Nanobody mutations against Hyperthermus butylicus elongation factor 1-beta

The target is elongation factor 1-beta from Hyperthermus butylicus.

Target sequence: MARVLVVTTVYPSSPEINLDELVEKIKSKLPSDYEITRYDKVPIAFGLNALKLYVIIPEESEGGTSKLEEILQSVEGVEEIEVEAVHRISEY

Starting nanobody, numbered sequentially rather than by an antibody scheme: QLQLVESGGGLVQAGGSMRLSCAASGSISGNAVGWHRQAPGKQRELVAAIFRRLKHYDDSVKGRFTISRDNTKNTVYLQMNSLKVEDTAVYYCARAIDDGSKLEYWGQGTQVTVSS

Predicted complex (target, then binder):
């Protein structure tokens, strides 16, 4: 079954937000066939940090990445998101 | 070369408000910009920062100061409300370069004096 890797940057609404906890909130809202395989905390400047997510979703997800983006934007503590890359993954 | 010019400072009574401006000679939309202050005999300290819509405030000013930007004017603002005598300082703006490891200061700053 083909899957898609979506690389997304998530900007928190406040620098006091714990990014590990934010990831857990995001996970709780994701459909069961969406999987965060990795995340990184990315320093920006002045103590500001962003969350870089690596999310695998089914290739046939409705609207491509739109559902993922909607879910991410619905999470309390998420101010802005930006899809950086979308890669098709071939698996056996 | 990019210039940053601070303005808007002056004398204000405690409890009052003041708005500082940091005007850039070119685009700063891709940069994090921070307001810093230095009181006499003290180290320069970060007061507030902005990157895109993400904002950060030092605990001493949180709830009283608001940072914002107008990219069409290449200007970052610091709205200061409920001013206290301890807010008295020279205020500087800076942008981050080299992935946040280096700051650029382009001006003499603007003096804010809060009287009781």
């Amino acid at each position: 079954m083909a899957r898609v890797l979506v690389v997304t940057t998530v900007y928190p609404s406040s620098p006091e937000i714990n990014l590990d906890e934010l990831v857990e909130k995001i996970k709780s809202k994701l459909p069961s066939d969406y999987e965060i395989t990795r995340y990184d905390k990315v320093p920006i400047a002045f103590g500001l940090n962003a969350l870089k997510l690596y999310v695998i979703i089914p290739e046939e997800s409705e609207g491509g990445t739109s559902k993922l983006e909607e879910i991410l934007q619905s999470v309390e503590g998420v101010e802005e998101i930006e899809v950086e890359a979308v890669h098709r993954i071939s698996e056996y | 070369q990019l210039q940053l010019v601070e303005s808007g400072g002056g004398l204000v009574q405690a409890g009052g408000s003041m708005r500082l401006s940091c005007a850039a000679s070119g685009s700063i939309s891709g940069n994090a910009v921070g307001w810093h202050r230095q009181a006499p005999g003290k180290q320069r300290e970060l007061v507030a920062a902005i990157f895109r819509r993400l904002k950060h405030y030092d605990d001493s000013v949180k709830g009283r100061f608001t940072i914002s930007r107008d990219n069409t004017k290449n200007t970052v603002y610091l709205q200061m409300n409920s001013l206290k005598v301890e807010d008295t300082a020279v205020y500087y703006c800076a942008r981050a370069i080299d992935d946040g490891s280096k700051l650029e200061y382009w001006g003499q700053g603007t003096q804010v004096t809060v009287s009781s």

All structures and binding outcomes here are computer predictions, not measurements.

Variant 1 is A32Y+I50M. In the starting binder, which is the first baseline, Ala32 of CDR1 rests against target Phe46, and Ile50 of CDR2 grazes target Leu48. Predicted binding is reduced, and the baseline stays. No reliable binding geometry emerges. A tyrosine may crowd target Phe46, but the two mutations cannot be separated.

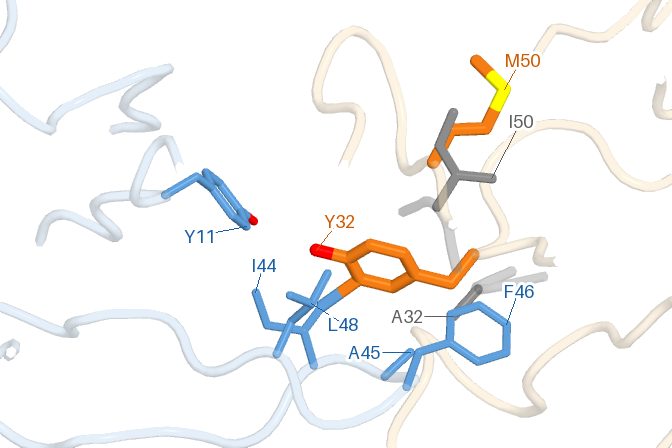
A32Y+I50M near target Phe46 and Leu48, with old side chains gray, new ones orange and target residues blue. These views use one predicted model apiece and draw its polar contacts as dashes; a bond that most other predictions lack is treated as absent in the text.

Variant 2 is G34I+H56Q. Binder Gly34 in CDR1 lightly touches target Phe46, while His56 in CDR2 lies against target Leu48. The pair is expected to hurt and is dropped. The binder's placement is uncertain; possibly a branched side chain does not fit where glycine sat.

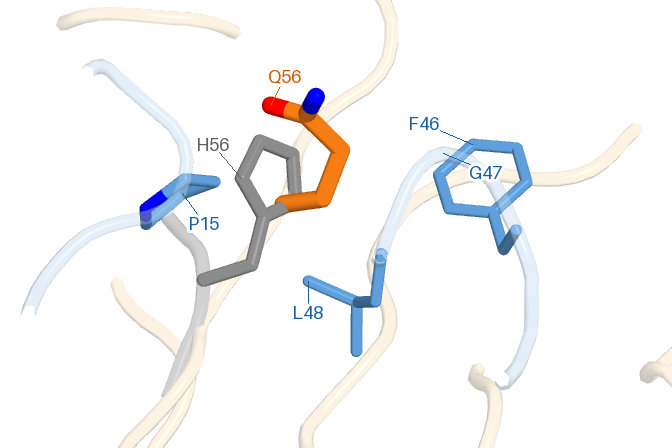
H56Q beside target Pro15, Phe46, Gly47 and Leu48.

Variant 3, V33F+F51Y+G100L, changes each CDR. Binder Val33 skims target Phe46, Phe51 packs against target Tyr11 and Ile44, and Gly100 brushes target Ile44 and Ala45. Predicted binding is essentially unchanged, so the baseline stands. Tyr51 keeps the same partners, suggesting that either aromatic ring serves, and Leu100 reaches target Pro43. Elsewhere, gains and losses may cancel: binder Arg52 adds a hydrogen bond to target Tyr11 but loses its salt bridge to Glu80, and binder Leu46 and Ala49 slip off target Phe46.

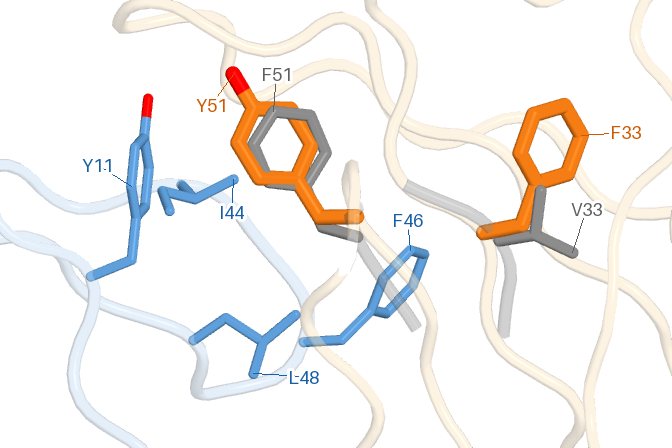
V33F+F51Y with target Tyr11, Ile44, Phe46 and Leu48.

Variant 4, V33I+F51M, again alters the CDR1 valine at the edge of target Phe46 and the CDR2 ring against target Tyr11 and Ile44. Predicted affinity decreases, and neither mutation is kept. There is no dependable structure, but flexible methionine may be a poor substitute for a flat ring on this patch.

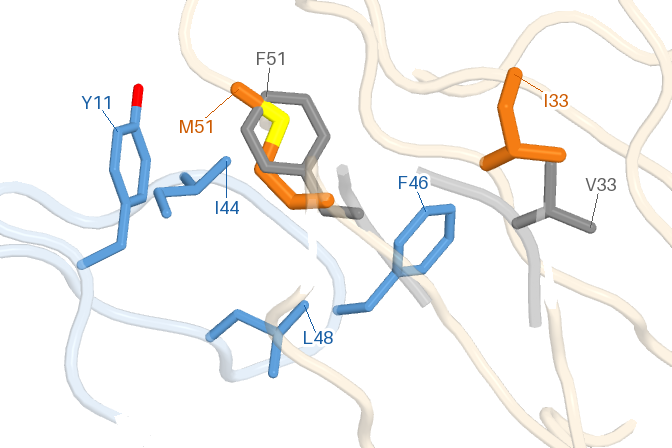
V33I+F51M with target Tyr11, Ile44, Phe46 and Leu48.

Variant 5 is A49W+A94F. Binder Ala49 in CDR2 sits against target Phe46, which Ala94 in CDR3 only just reaches. Predicted binding stays about level, and the baseline is retained. The complex is not modelled with confidence, so contacts cannot explain why so much added bulk makes so little difference.

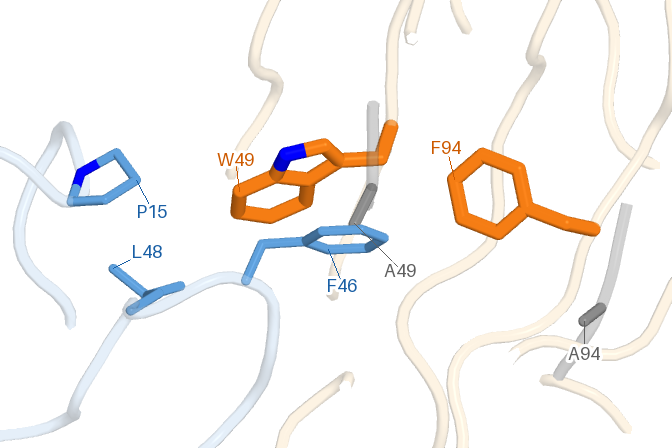
A49W+A94F near target Pro15, Phe46 and Leu48.

Variant 6, A94Y+A96W, enlarges two CDR3 alanines: Ala94 borders target Phe46, and Ala96 packs directly against it. This combination is expected to hurt and is set aside. No trustworthy arrangement is found. The new rings may fill the space that the target's ring needs.

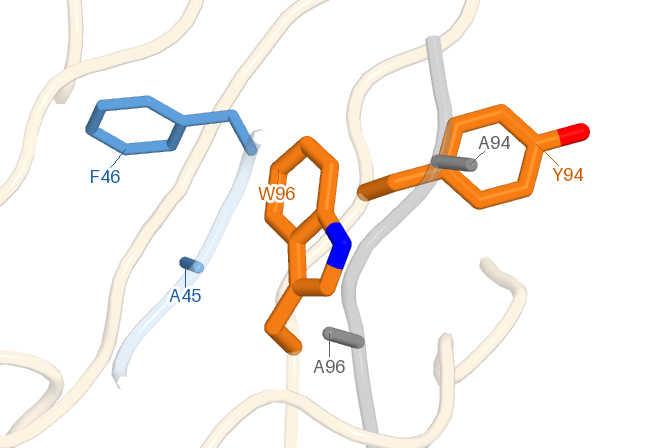
A94Y+A96W next to target Ala45 and Phe46.

Variant 7 is A94Y alone, at the CDR3 position fringing target Phe46. Predicted affinity decreases, so alanine stays. Although the geometry is unresolved, this tyrosine is unfavorable by itself. Size may not be the whole reason, since phenylalanine was tolerated alongside A49W; burying a hydroxyl could add a cost.

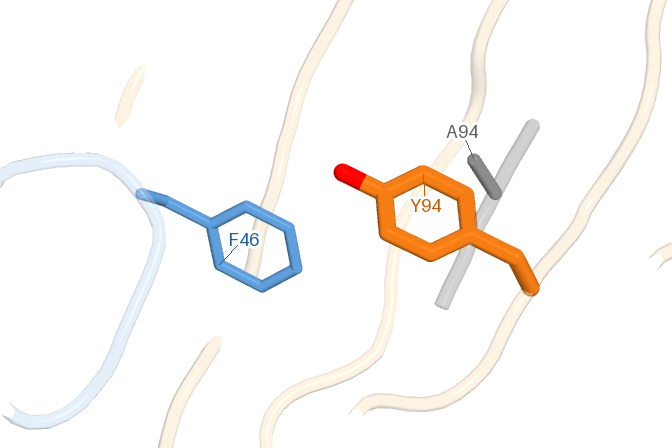
A94Y and target Phe46.

Variant 8 is G34M+F51V+L54M. Binder Gly34 lies at the margin of target Phe46; in CDR2, Phe51 meets target Tyr11 and Ile44, and Leu54 meets target Leu48. Predicted binding is reduced, and the set is discarded. Without a reliable structure the cause is open, though filling position 34 and removing the ring at 51 both echo earlier losses.

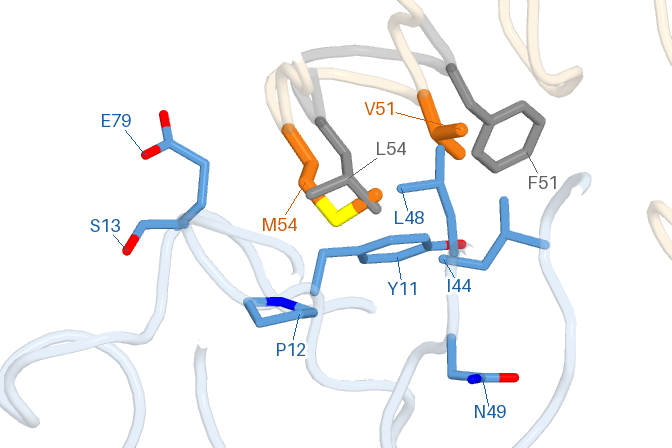
F51V+L54M among target Tyr11, Pro12, Ile44 and Leu48.

Variant 9 is R53H+H56V+A96L. In the binder's CDR2, Arg53 forms a salt bridge with target Glu79 and His56 contacts target Leu48, while Ala96 in CDR3 contacts target Phe46. Together the mutations are expected to hurt, leaving the baseline in place. The binding mode is unclear. A lost charge pair and crowding of target Phe46 are both plausible causes.

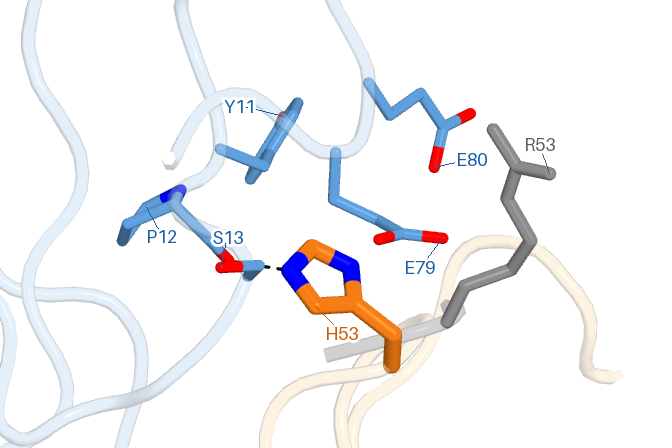
R53H near target Tyr11, Glu79 and Glu80.

Variant 10 is R52V+R95L. Binder Arg52 in CDR2 lies against target Tyr11 and forms salt bridges with Glu80 and Glu82, whereas Arg95 in CDR3 hardly contacts target Phe46. Predicted affinity decreases, and the pair is rejected. The binder cannot be placed reliably, but valine has neither the reach nor the charge to pair with those glutamates.

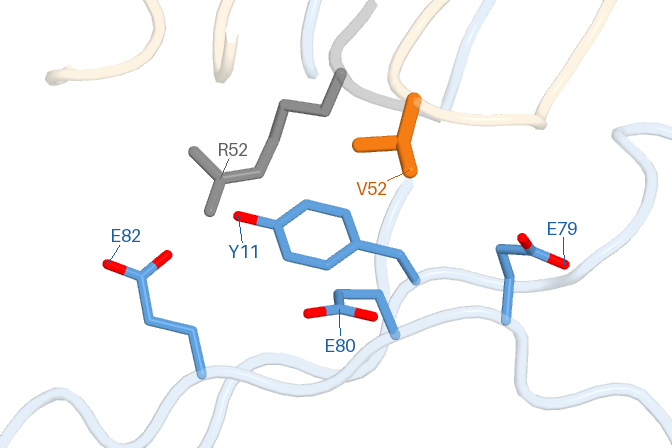
R52V with target Tyr11, Glu79, Glu80 and Glu82.

Variant 11, A49W+H56L, replaces CDR2 residues that touch target Phe46 and Leu48, respectively. Predicted binding is reduced, and the baseline holds. No clear complex results. Because A49W appeared in a neutral variant, suspicion leans toward losing the polar His56, though neither mutation is isolated.

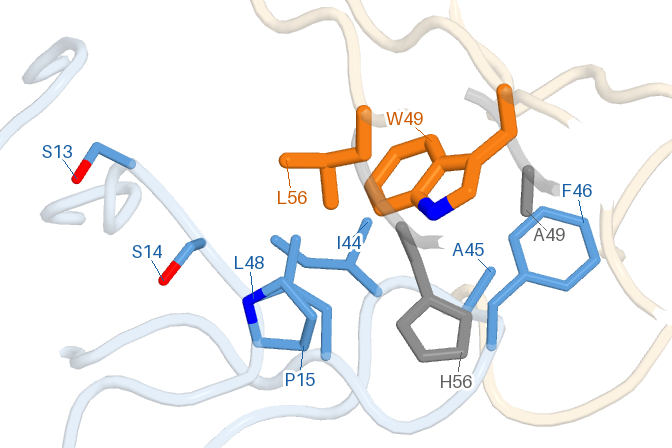
A49W+H56L near target Pro15, Phe46 and Leu48.

Variant 12 is R95L alone, changing the CDR3 arginine that grazes target Phe46. Predicted binding is slightly improved, and this becomes the baseline. Leu95 remains peripheral, so the effect is probably indirect: binder Ala94 now packs against target Phe46 and Arg52 hydrogen-bonds to target Tyr11, although Arg53 loses its salt bridge to target Glu79. The result also points to R52V as the harmful part of variant 10.

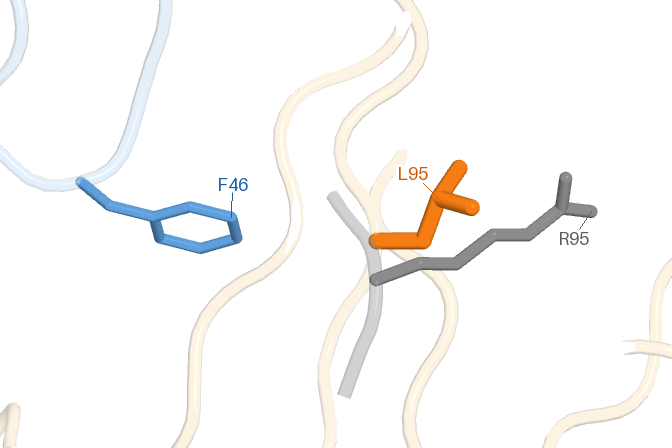
R95L and target Phe46.

Variant 13 is S29I+H56L+S101P. Binder Ser29 in CDR1 and Ser101 in CDR3 have no consistent target partner, and His56 now rests against target Pro15. The trio is expected to hurt and is not carried forward. Its structure is uncertain. Leucine at 56 again accompanies a loss, but proline could also distort CDR3.

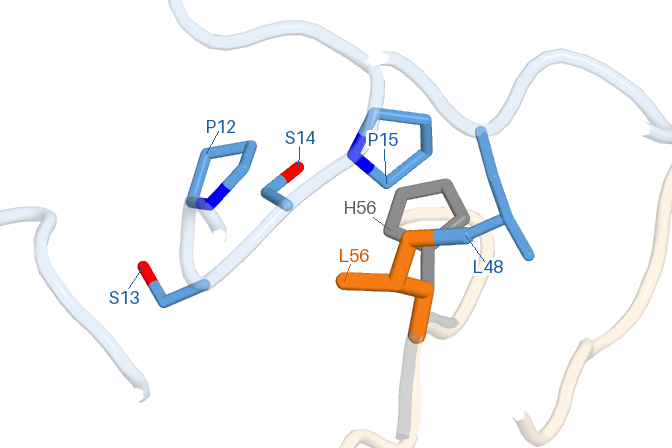
H56L near target Ser14, Pro15 and Leu48, with the old binder overlaid on the new pose.

Variant 14, D99F+E104I, swaps two acidic CDR3 residues for hydrophobic ones. Asp99 makes no lasting contact, and Glu104 only brushes target Phe46. Predicted affinity increases slightly, and both mutations join the baseline. Phe99 packs against target Val42 and Ile44, Ile104 meets target Phe46, and binder Gly100 forms backbone hydrogen bonds with target Pro43 and Ile44. Nonpolar side chains likely suit this hydrophobic stretch better than carboxylates, though each mutation's share is unknown.

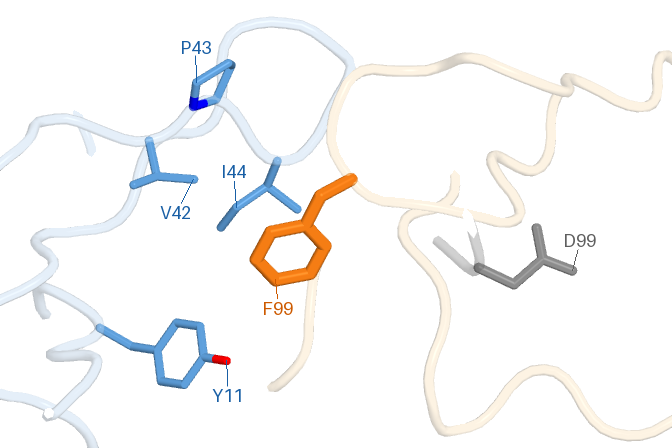
D99F with target Tyr11, Val42, Pro43 and Ile44, with the old binder overlaid on the new pose.

Variant 15 is H56K+L95R+D98P, which includes a return to the original Arg95. Binder His56 lies against target Pro15, while in CDR3 Leu95 and Asp98 lightly touch target Phe46 and Ile44, respectively. Predicted binding is improved, and all three are adopted. Lys56 keeps the contact with target Pro15 and hydrogen-bonds to the backbone of Gly47. Arg95 and Pro98 stay marginal, but Phe99 gains packing with target Tyr11 and Ala50 and a backbone hydrogen bond with Ile44, as Gly100 loses its backbone bonds. Lysine's reach and a loop stiffened by proline may both contribute.

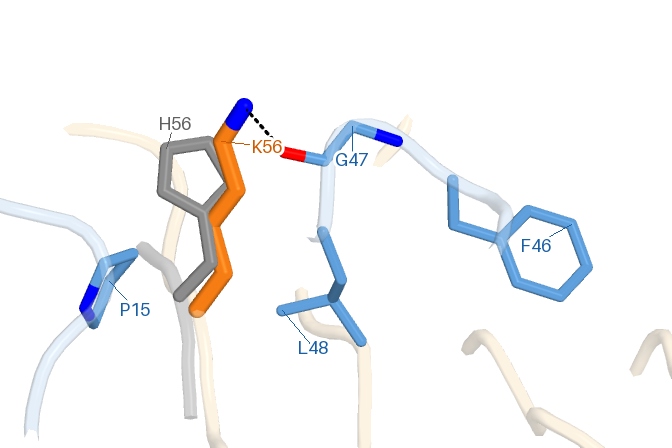
H56K beside target Pro15, Phe46, Gly47 and Leu48.

The best design overall is variant 15, which carries H56K+D98P+D99F+E104I relative to the start. Its predicted binding is greatly improved over the starting nanobody, and its interface is modelled with moderate confidence.

Final sequence: QLQLVESGGGLVQAGGSMRLSCAASGSISGNAVGWHRQAPGKQRELVAAIFRRLKKYDDSVKGRFTISRDNTKNTVYLQMNSLKVEDTAVYYCARAIPFGSKLIYWGQGTQVTVSS

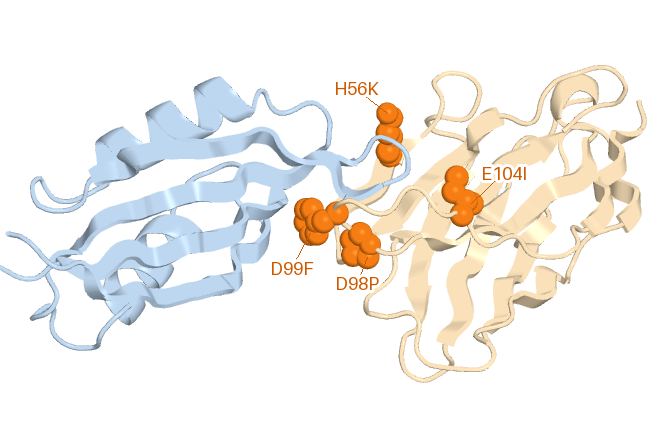
The final complex, with the target pale blue, the binder pale orange and side chains that differ from the start as orange spheres.

The predictions favor a binder that surrounds target Phe46 with a largely nonpolar pocket, built from small Ala32, Ala49, Ala94 and Ala96 together with His36, Leu46 and Ile104. They favor aromatic rings at binder positions 51 and 99 against target Tyr11 and Ile44, with the CDR3 backbone pairing to the target strand at Ile44, perhaps aided by Pro98. Binder Leu54 adds hydrophobic cover over target Pro12, Pro15 and Leu48.

Around this core, the preferred design is positively charged. Binder Arg52 pairs with target Glu80 and Glu82, Arg53 with target Glu79, and Lys62 with target Glu16, while Lys56 supplies a long hydrogen-bond donor for target Gly47. The clearest things to avoid are tyrosine at 94 and trading Arg52 for a short nonpolar residue. Bulk at 32, 34 or 96, a nonaromatic residue at 51, and glutamine, valine or leucine at 56 also look unfavorable, although that evidence comes only from combined mutations.